The target is a radical SAM protein.

Target sequence: MNAYFIHDQRLGISLPSLDKEWEEYSEKEQHEILLEWEKIRGTIPDRIAELEQIINHKQEQLSDENNFTRSCQLNFEIAELASVINDLWIWYRMNQTVSKQVHQ

Starting nanobody, numbered sequentially along the chain: QVQLVESGGALVQPGGSLRLSCAASGFTLKNGLMSWYRQAPGKEREWVAAILLAMSMISYEDSVKGRFTISRDDARNTVYLQMNSLKPEDTAVYYCARGPRTSVGSADYWGQGTQVTVSS

Computed backbone of the complex, before any changes:
């Protein structure tokens, strides 16, 4: 059981869910959390590629769609998927090499 | 009640510096993700920087990396954005955001924004 992470259905990955200050975790716990986060972070590019394929399919459907209401729904769905991809890139960039600036 | 109040926006010359502040009330800056976004006239709001408070992890959009620095002051319950080497393309309203602990870009709370104008 991984008490430090929780699955986010919108993004389709697990994200850190910590309830203490970082310094309150033991070195072993910190190592475990960072290792798991690097594993999860490493899956983000594949998740984005998966979402990009869904967007491409919806764009093809949109180009053939004659119904205005359905076209609006497809546009909304594409915009939501694009938002998810943008958020995934933000999370992908969350790594330890930048954190030294914050702690100083 | 959760509130975020941005301040520090101003008119500056290219190459200048500004520090934006985001004062939080209704919650303590200990956990979750805090972000800065910006919106230029006629454009969509775009992400600039984020800090994952509990793990002290930080991320920047590529165009601001090396020029902007996000930080926090837990005693003042405030997040900062130090902006150096400002360019005309940095002109925008800057927003501070707090999202659900597990989501970036799905912020539940937004500030009112502070105007930054970079012009010679």
């Amino acid at each position: 059981m991984n008490a430090y992470f929780i699955h986010d259905q919108r993004l389709g990955i697990s994200l850190p869910s910590l309830d203490k200050e970082w310094e309150e975790y033991s070195e072993k716990e910190q190592h475990e959390i960072l290792l798991e986060w690097e594993k999860i972070r490493g899956t983000i590019p594949d998740r984005i590629a998966e979402l990009e394929q869904i967007i491409n399919h919806k764009q093809e459907q949109l180009s053939d769609e004659n119904n205005f209401t359905r076209s609006c729904q497809l546009n909304f769905e594409i915009a939501e998927l694009a938002s998810v991809i943008n958020d995934l890139w933000i999370w992908y960039r969350m790594n330890q090499t930048v954190s030294k600036q914050v702690h100083q | 009640q959760v509130q975020l109040v941005e301040s520090g926006g101003a008119l500056v010359q290219p190459g200048g510096s500004l520090r934006l502040s985001c004062a939080a009330s209704g919650f303590t800056l200990k956990n979750g993700l805090m972000s800065w976004y910006r919106q230029a006239p006629g454009k969509e709001r775009e992400w600039v920087a984020a800090i994952l408070l509990a793990m002290s992890m930080i991320s920047y959009e590529d165009s601001v990396k090396g020029r902007f620095t996000i930080s926090r002051d837990d005693a003042r319950n405030t997040v900062y954005l130090q902006m150096n080497s400002l360019k005309p393309e940095d002109t925008a309203v800057y927003y501070c955001a707090r999202g659900p602990r597990t989501s970036v870009g799905s912020a539940d709370y937004w500030g009112q924004g502070t105007q930054v104008t970079v012009s010679s």

All structures and binding outcomes here are computed predictions, not measurements.

Round 1 is L52->V/T102->A. In the binder, L52 (CDR2) rests against target W91 and M94, and T102 (CDR3) grazes target D8 and L15. For predicted binding, the pair is about neutral, so the starting design remains the parent. V52 keeps the same partners, suggesting that a smaller hydrophobic side chain can serve, and A102 brushes target D87. The pose shifts and adds polar contacts, to no clear benefit.

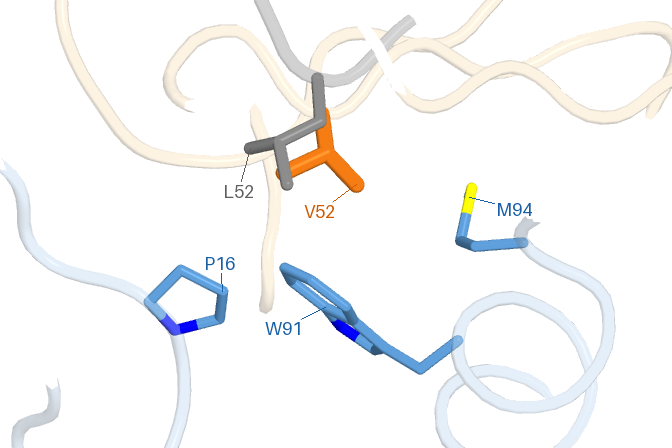
L52->V, with the old side chain gray, the new one orange, and target P16, W91 and M94 blue. Here and below, any dashes link polar atoms that lie close in one sampled model; the discussion ignores those that don't recur across predictions.

Round 2 is A107->Y, at a CDR3 position with no stable target contact. The variant is predicted to bind better and becomes the parent. Y107 has no stable contact either, but the pose shifts: binder M57 reaches target Q96, and the backbone of binder S103 hydrogen-bonds to target D8. The benefit may be indirect, through the shape of CDR3.

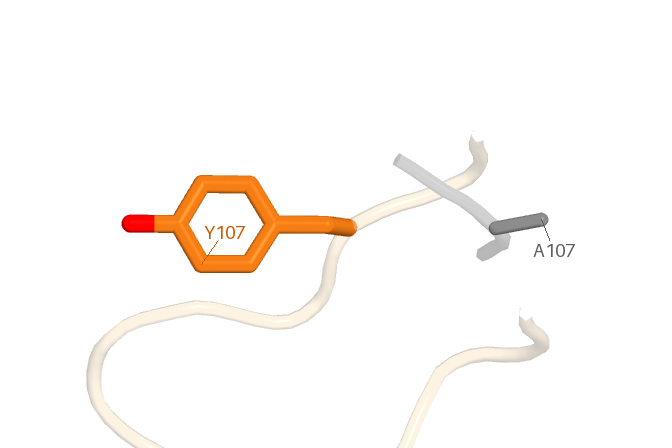
A107->Y, with the old binder laid onto the new pose and no target residue close enough to draw.

Round 3, I58->W, changes a CDR2 residue that skims target R93, M94 and N95. One would expect this variant to bind about as tightly as the parent, which stays. W58 only grazes target M94, so the large ring seems to find little to bury itself against.

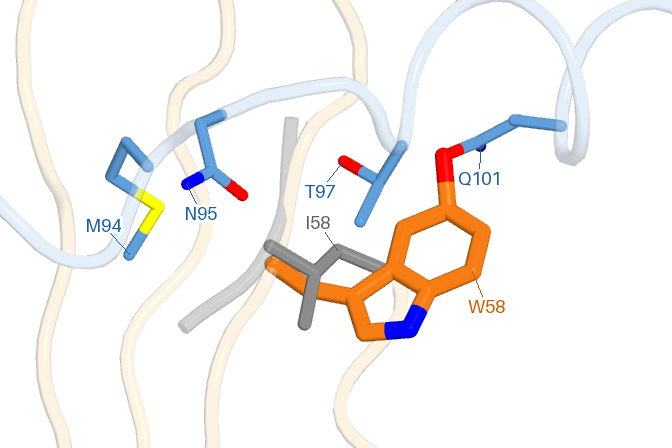
I58->W with target M94, N95, T97 and Q101.

Round 4 is S103->N in CDR3, where the serine touches target Q9 and its backbone hydrogen-bonds to target D8. Predicted binding is essentially unchanged, and the parent stays. N103 keeps that bond and adds one to the backbone of target R10, a gain perhaps offset by binder W47 losing contact with target R93.

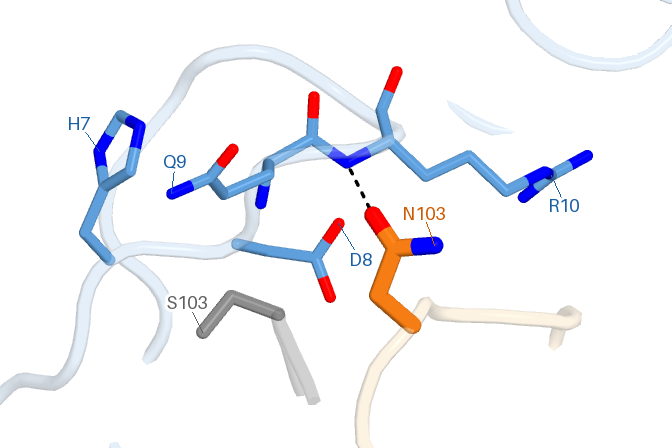
S103->N with target H7, D8, Q9 and R10.

Round 5 is S59->I/P100->V. Binder S59 (CDR2) lies against target R93 and M94, and binder P100 (CDR3) against target D87. In silico, the pair should lower affinity sharply, and it is dropped. No reliable pose emerges. Crowding at position 59 or loss of proline's rigidity could be responsible, but the two cannot be separated.

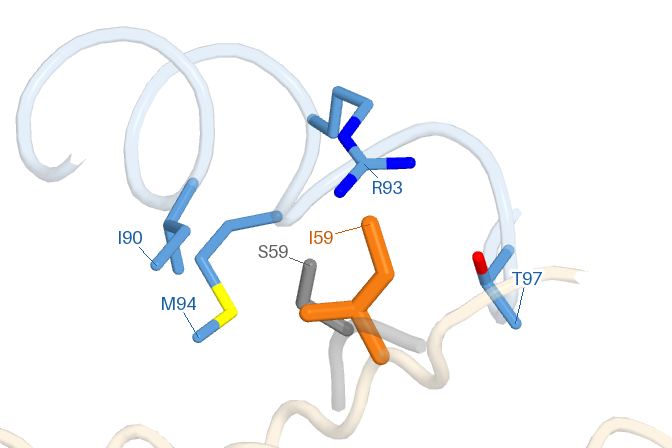
S59->I with target I90, R93, M94 and T97.

Round 6, S56->G, removes a CDR2 side chain that lightly touches target Q96. With it, the nanobody becomes a tighter binder in the prediction, and G56 is carried forward. The glycine only brushes target S99, but in the shifted pose binder K30 meets target D19 and hydrogen-bonds to its backbone, while binder S59 hydrogen-bonds to target R93. Glycine's backbone freedom may let the loop settle more favorably.

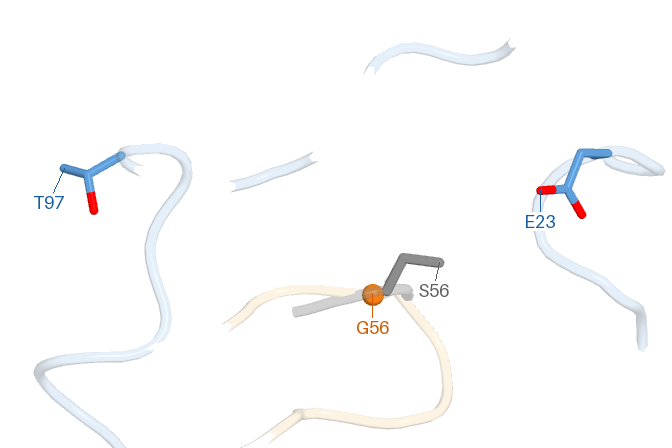
S56->G with target E23 and T97.

Round 7 is M55->F in CDR2, where the methionine nestles among target P16, W22 and W37. For modelled binding, the mutation is roughly neutral and is not kept. F55 additionally reaches target L18, I33 and L34, but target R93 loses its hydrogen bond with binder S59 and its salt bridge with binder D62. The hydrophobic gains and polar losses may cancel.

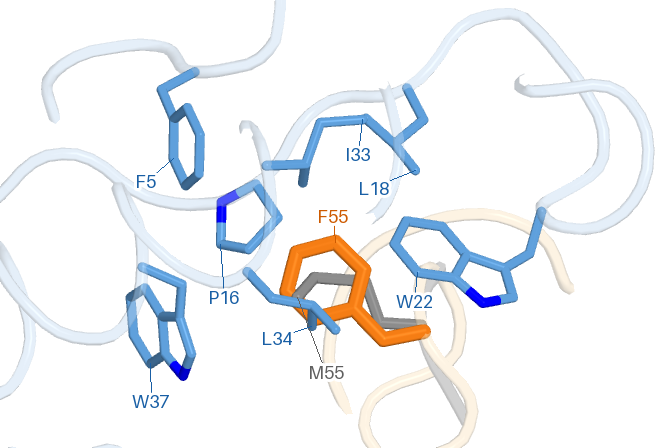
M55->F with target F5, P16, L18, W22, I33, L34 and W37.

Round 8 is M57->G/I58->W in CDR2. The methionine lies across target W37, M94, N95 and Q96, and the isoleucine grazes target M94 and V98. The variant is predicted to bind worse and is dropped. In a shifted pose, W58 contacts target T97 and H103 and forms a backbone hydrogen bond with target N95, but G57 hardly reaches the target. Since I58->W alone is neutral on an earlier parent, the missing methionine is the likelier cause.

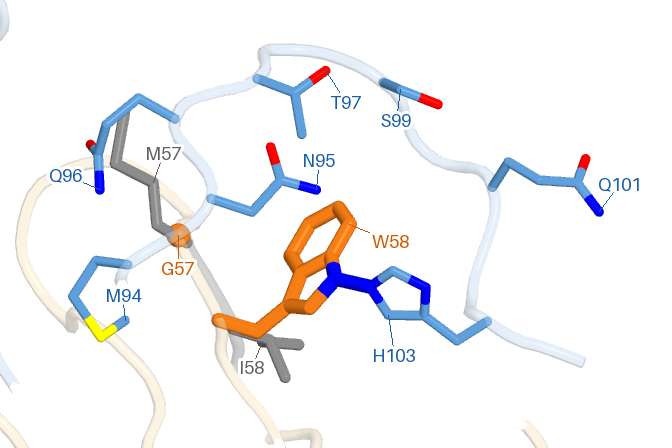
M57->G/I58->W with target M94, N95, Q96, T97, S99, Q101 and H103.

Round 9 is M55->L/S103->R. The methionine contacts target P16, W22 and W37, while the serine now just brushes target R10. One would expect this variant to bind more tightly than the parent, and both mutations are carried forward. L55 keeps the same partners, R103 has no lasting contact, and binder P100 gains target L15. Leucine may fill the hydrophobic patch with less flexibility to lose, though neither mutation can be credited alone.

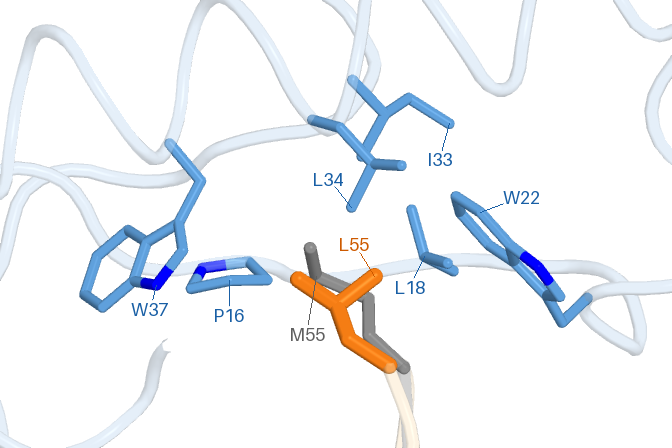
M55->L with target P16, L18, W22, I33, L34 and W37.

Round 10, L52->N, changes the CDR2 leucine that now sits against target W37, W91 and M94. Predicted binding is greatly weakened relative to the parent, so L52 stays. Of those target residues, N52 retains only W91. Asparagine is close to leucine in size, but its amide is probably costly to bury among aromatic rings and methionine.

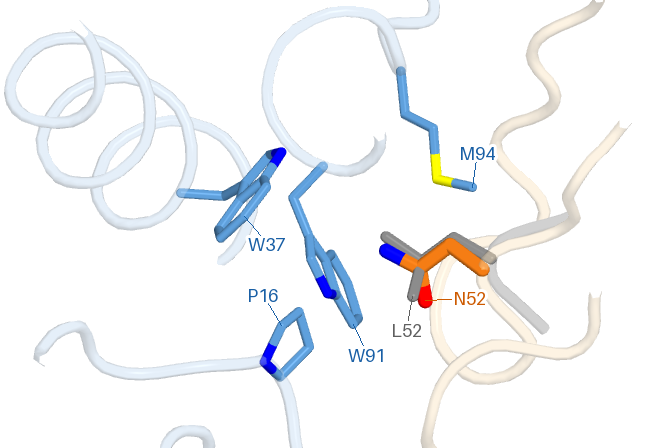
L52->N with target P16, W37, W91 and M94.

Round 11 is L33->N in CDR1, where the leucine presses on target W91 and M94. In silico, this should lower affinity greatly, and it is discarded. The variant has no dependable pose to inspect, but a polar group likely suits this hydrophobic surface poorly.

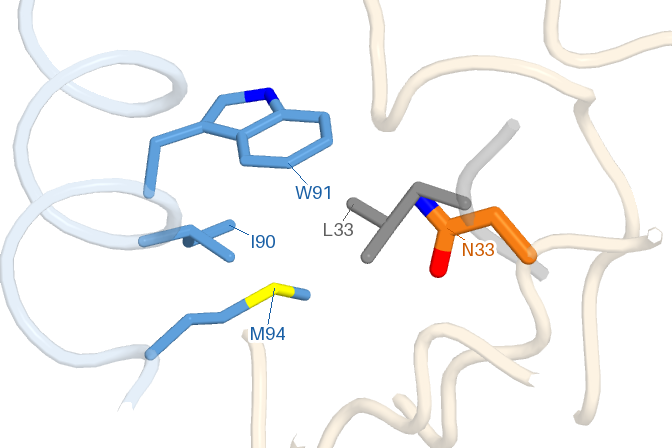
L33->N with target I90, W91 and M94.

Round 12, P100->R, replaces the CDR3 proline now resting on target L15 and W91. With arginine in place, the nanobody is predicted to become a much weaker binder, so P100 stays. R100 finds no stable partner, the pose shifts, and binder Y60 loses its backbone hydrogen bond to target R93. Proline probably supplies both a compact nonpolar contact and a constraint on the loop.

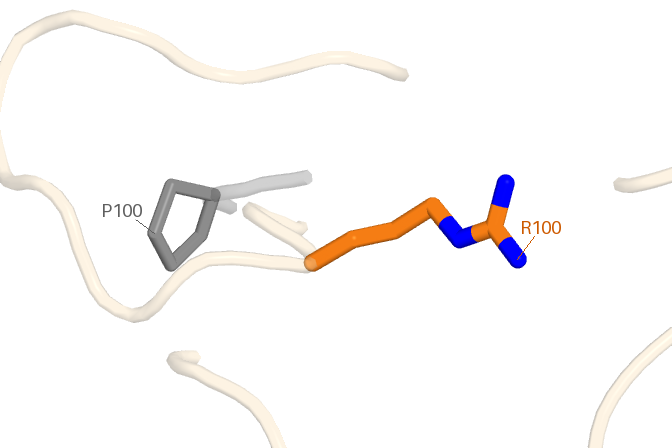
P100->R, with the old binder laid onto the new pose and no target residue near enough to show.

Round 13 is N31->F in CDR1. The asparagine touches target S17 and L18 and hydrogen-bonds to the latter's backbone. For predicted binding, the mutation is strongly detrimental and is dropped. F31 contacts target L18 and D19, but its ring cannot make that hydrogen bond, which may matter more along this target loop than added bulk.

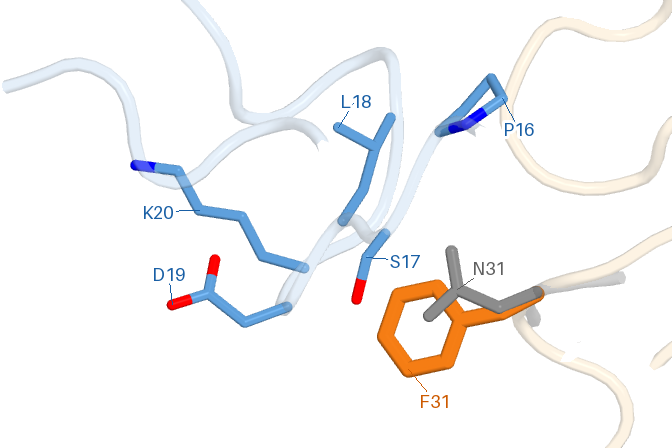
N31->F with target P16, S17, L18, D19 and K20.

Round 14, Y107->P, changes a CDR3 residue without lasting target contact. The variant is computed to bind worse, and Y107 stays. P107 also has no stable partner, while binder P100 loses target L15 and W91. This again suggests that position 107 acts through loop shape.

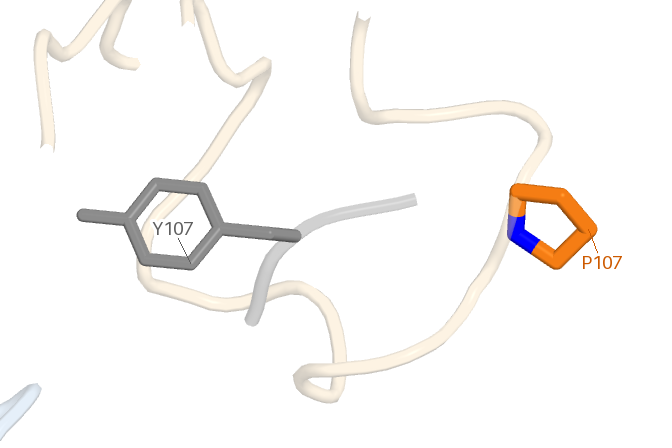
Y107->P, with the old binder laid onto the new pose and no target residue within drawing range.

Round 15, L55->M/Y107->A, restores two starting residues. The leucine contacts target P16, W22 and W37, and the tyrosine has no stable target partner. One would expect far weaker binding than the parent's, so neither reversion is kept. In a shifted pose, M55 trades target W37 for target L18 and I33, and binder K30, N31 and L52 each lose some contact. The result agrees with rounds 2 and 9, but each mutation's share is unknown.

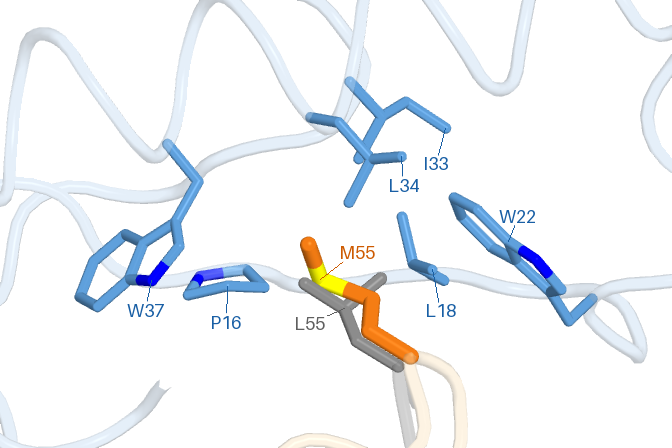
L55->M with target P16, L18, W22, I33, L34 and W37.

Round 16 is A54->Y in CDR2, where the alanine touches target L18. Predicted binding is much weakened relative to the parent, which stays. Y54 still touches that leucine, but binder K30, L52 and P100 lose contact with target D19, M94 and L15, respectively. The bulky ring may keep the rest of the interface from seating closely.

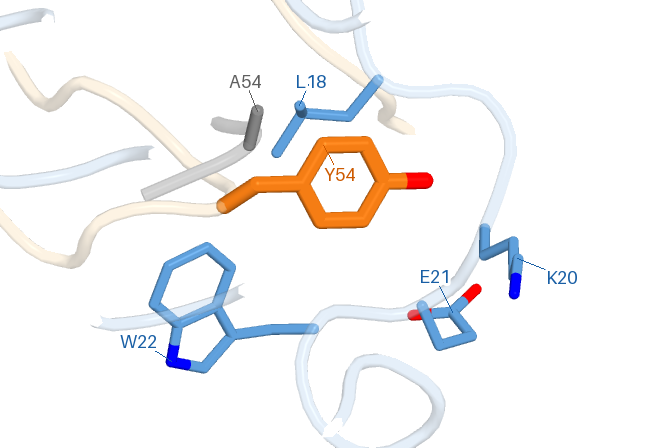
A54->Y with target L18, K20, E21 and W22.

Round 17 is A50->T/P100->M. Binder A50 (CDR2) sits against target M94, and binder P100 against target L15 and W91. In silico, the pair should reduce affinity severely, and it is dropped. No reliable pose is found. Losing the proline is a plausible cause given round 12, although threonine could also crowd target M94.

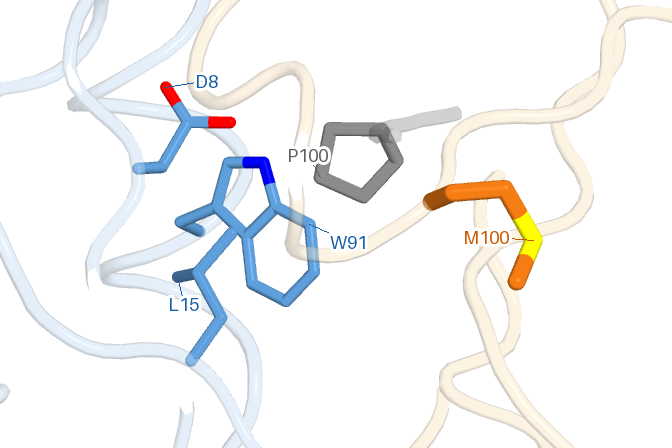
P100->M, with the variant laid onto the parent's pose, beside target D8, L15 and W91.

Round 18 is K30->N in CDR1, where the lysine lies along target D19 and K20. Once it is introduced, the nanobody is expected to become a weaker binder, so K30 stays. N30 merely grazes target E21. Lysine's reach, and perhaps its positive charge near acidic residues, seems to suit this target loop better.

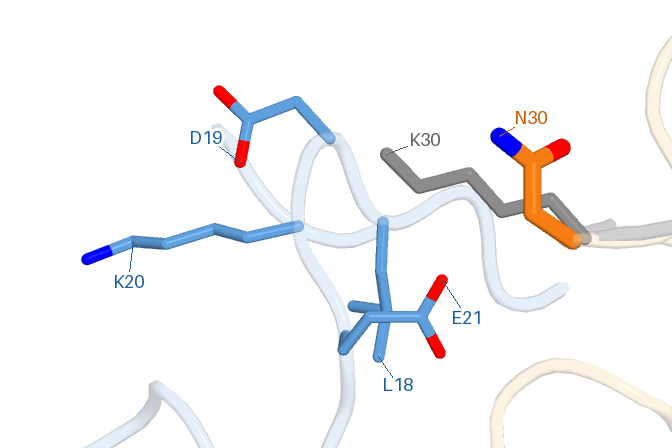
K30->N with target L18, D19, K20 and E21.

The best design is the round 9 variant, carrying M55->L/S56->G/S103->R/A107->Y. It is predicted to bind far better than the start, with a confidently modelled interface.

Final sequence: QVQLVESGGALVQPGGSLRLSCAASGFTLKNGLMSWYRQAPGKEREWVAAILLALGMISYEDSVKGRFTISRDDARNTVYLQMNSLKPEDTAVYYCARGPRTRVGSYDYWGQGTQVTVSS

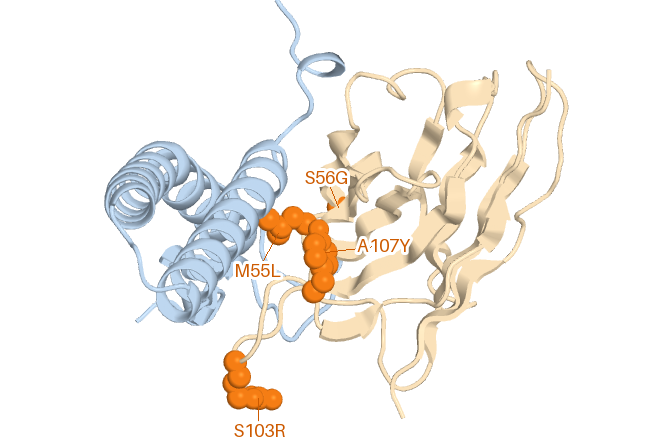
The final complex, with the target pale blue, the binder pale orange and side chains that differ from the start as orange spheres.

The predictions favor a binder that covers the target's hydrophobic surface with nonpolar side chains. Binder L33, L52 and M57 cover the patch formed by target W37, W91 and M94, binder L55 meets target P16, W22 and W37, and binder P100 rests on target L15 and W91. Along the target loop from S17 to K20, they favor the binder's long K30, hydrogen-bonding N31 and small A54. Binder G56 and Y107 appear to help indirectly, through loop shape.

In the binder, the predictions argue against polar replacements for L33 or L52, aromatic rings at 31 or 54, shortening K30 or M57, and replacing P100 or Y107. Larger rings at 55 or 58 are tolerated but bring no predicted gain.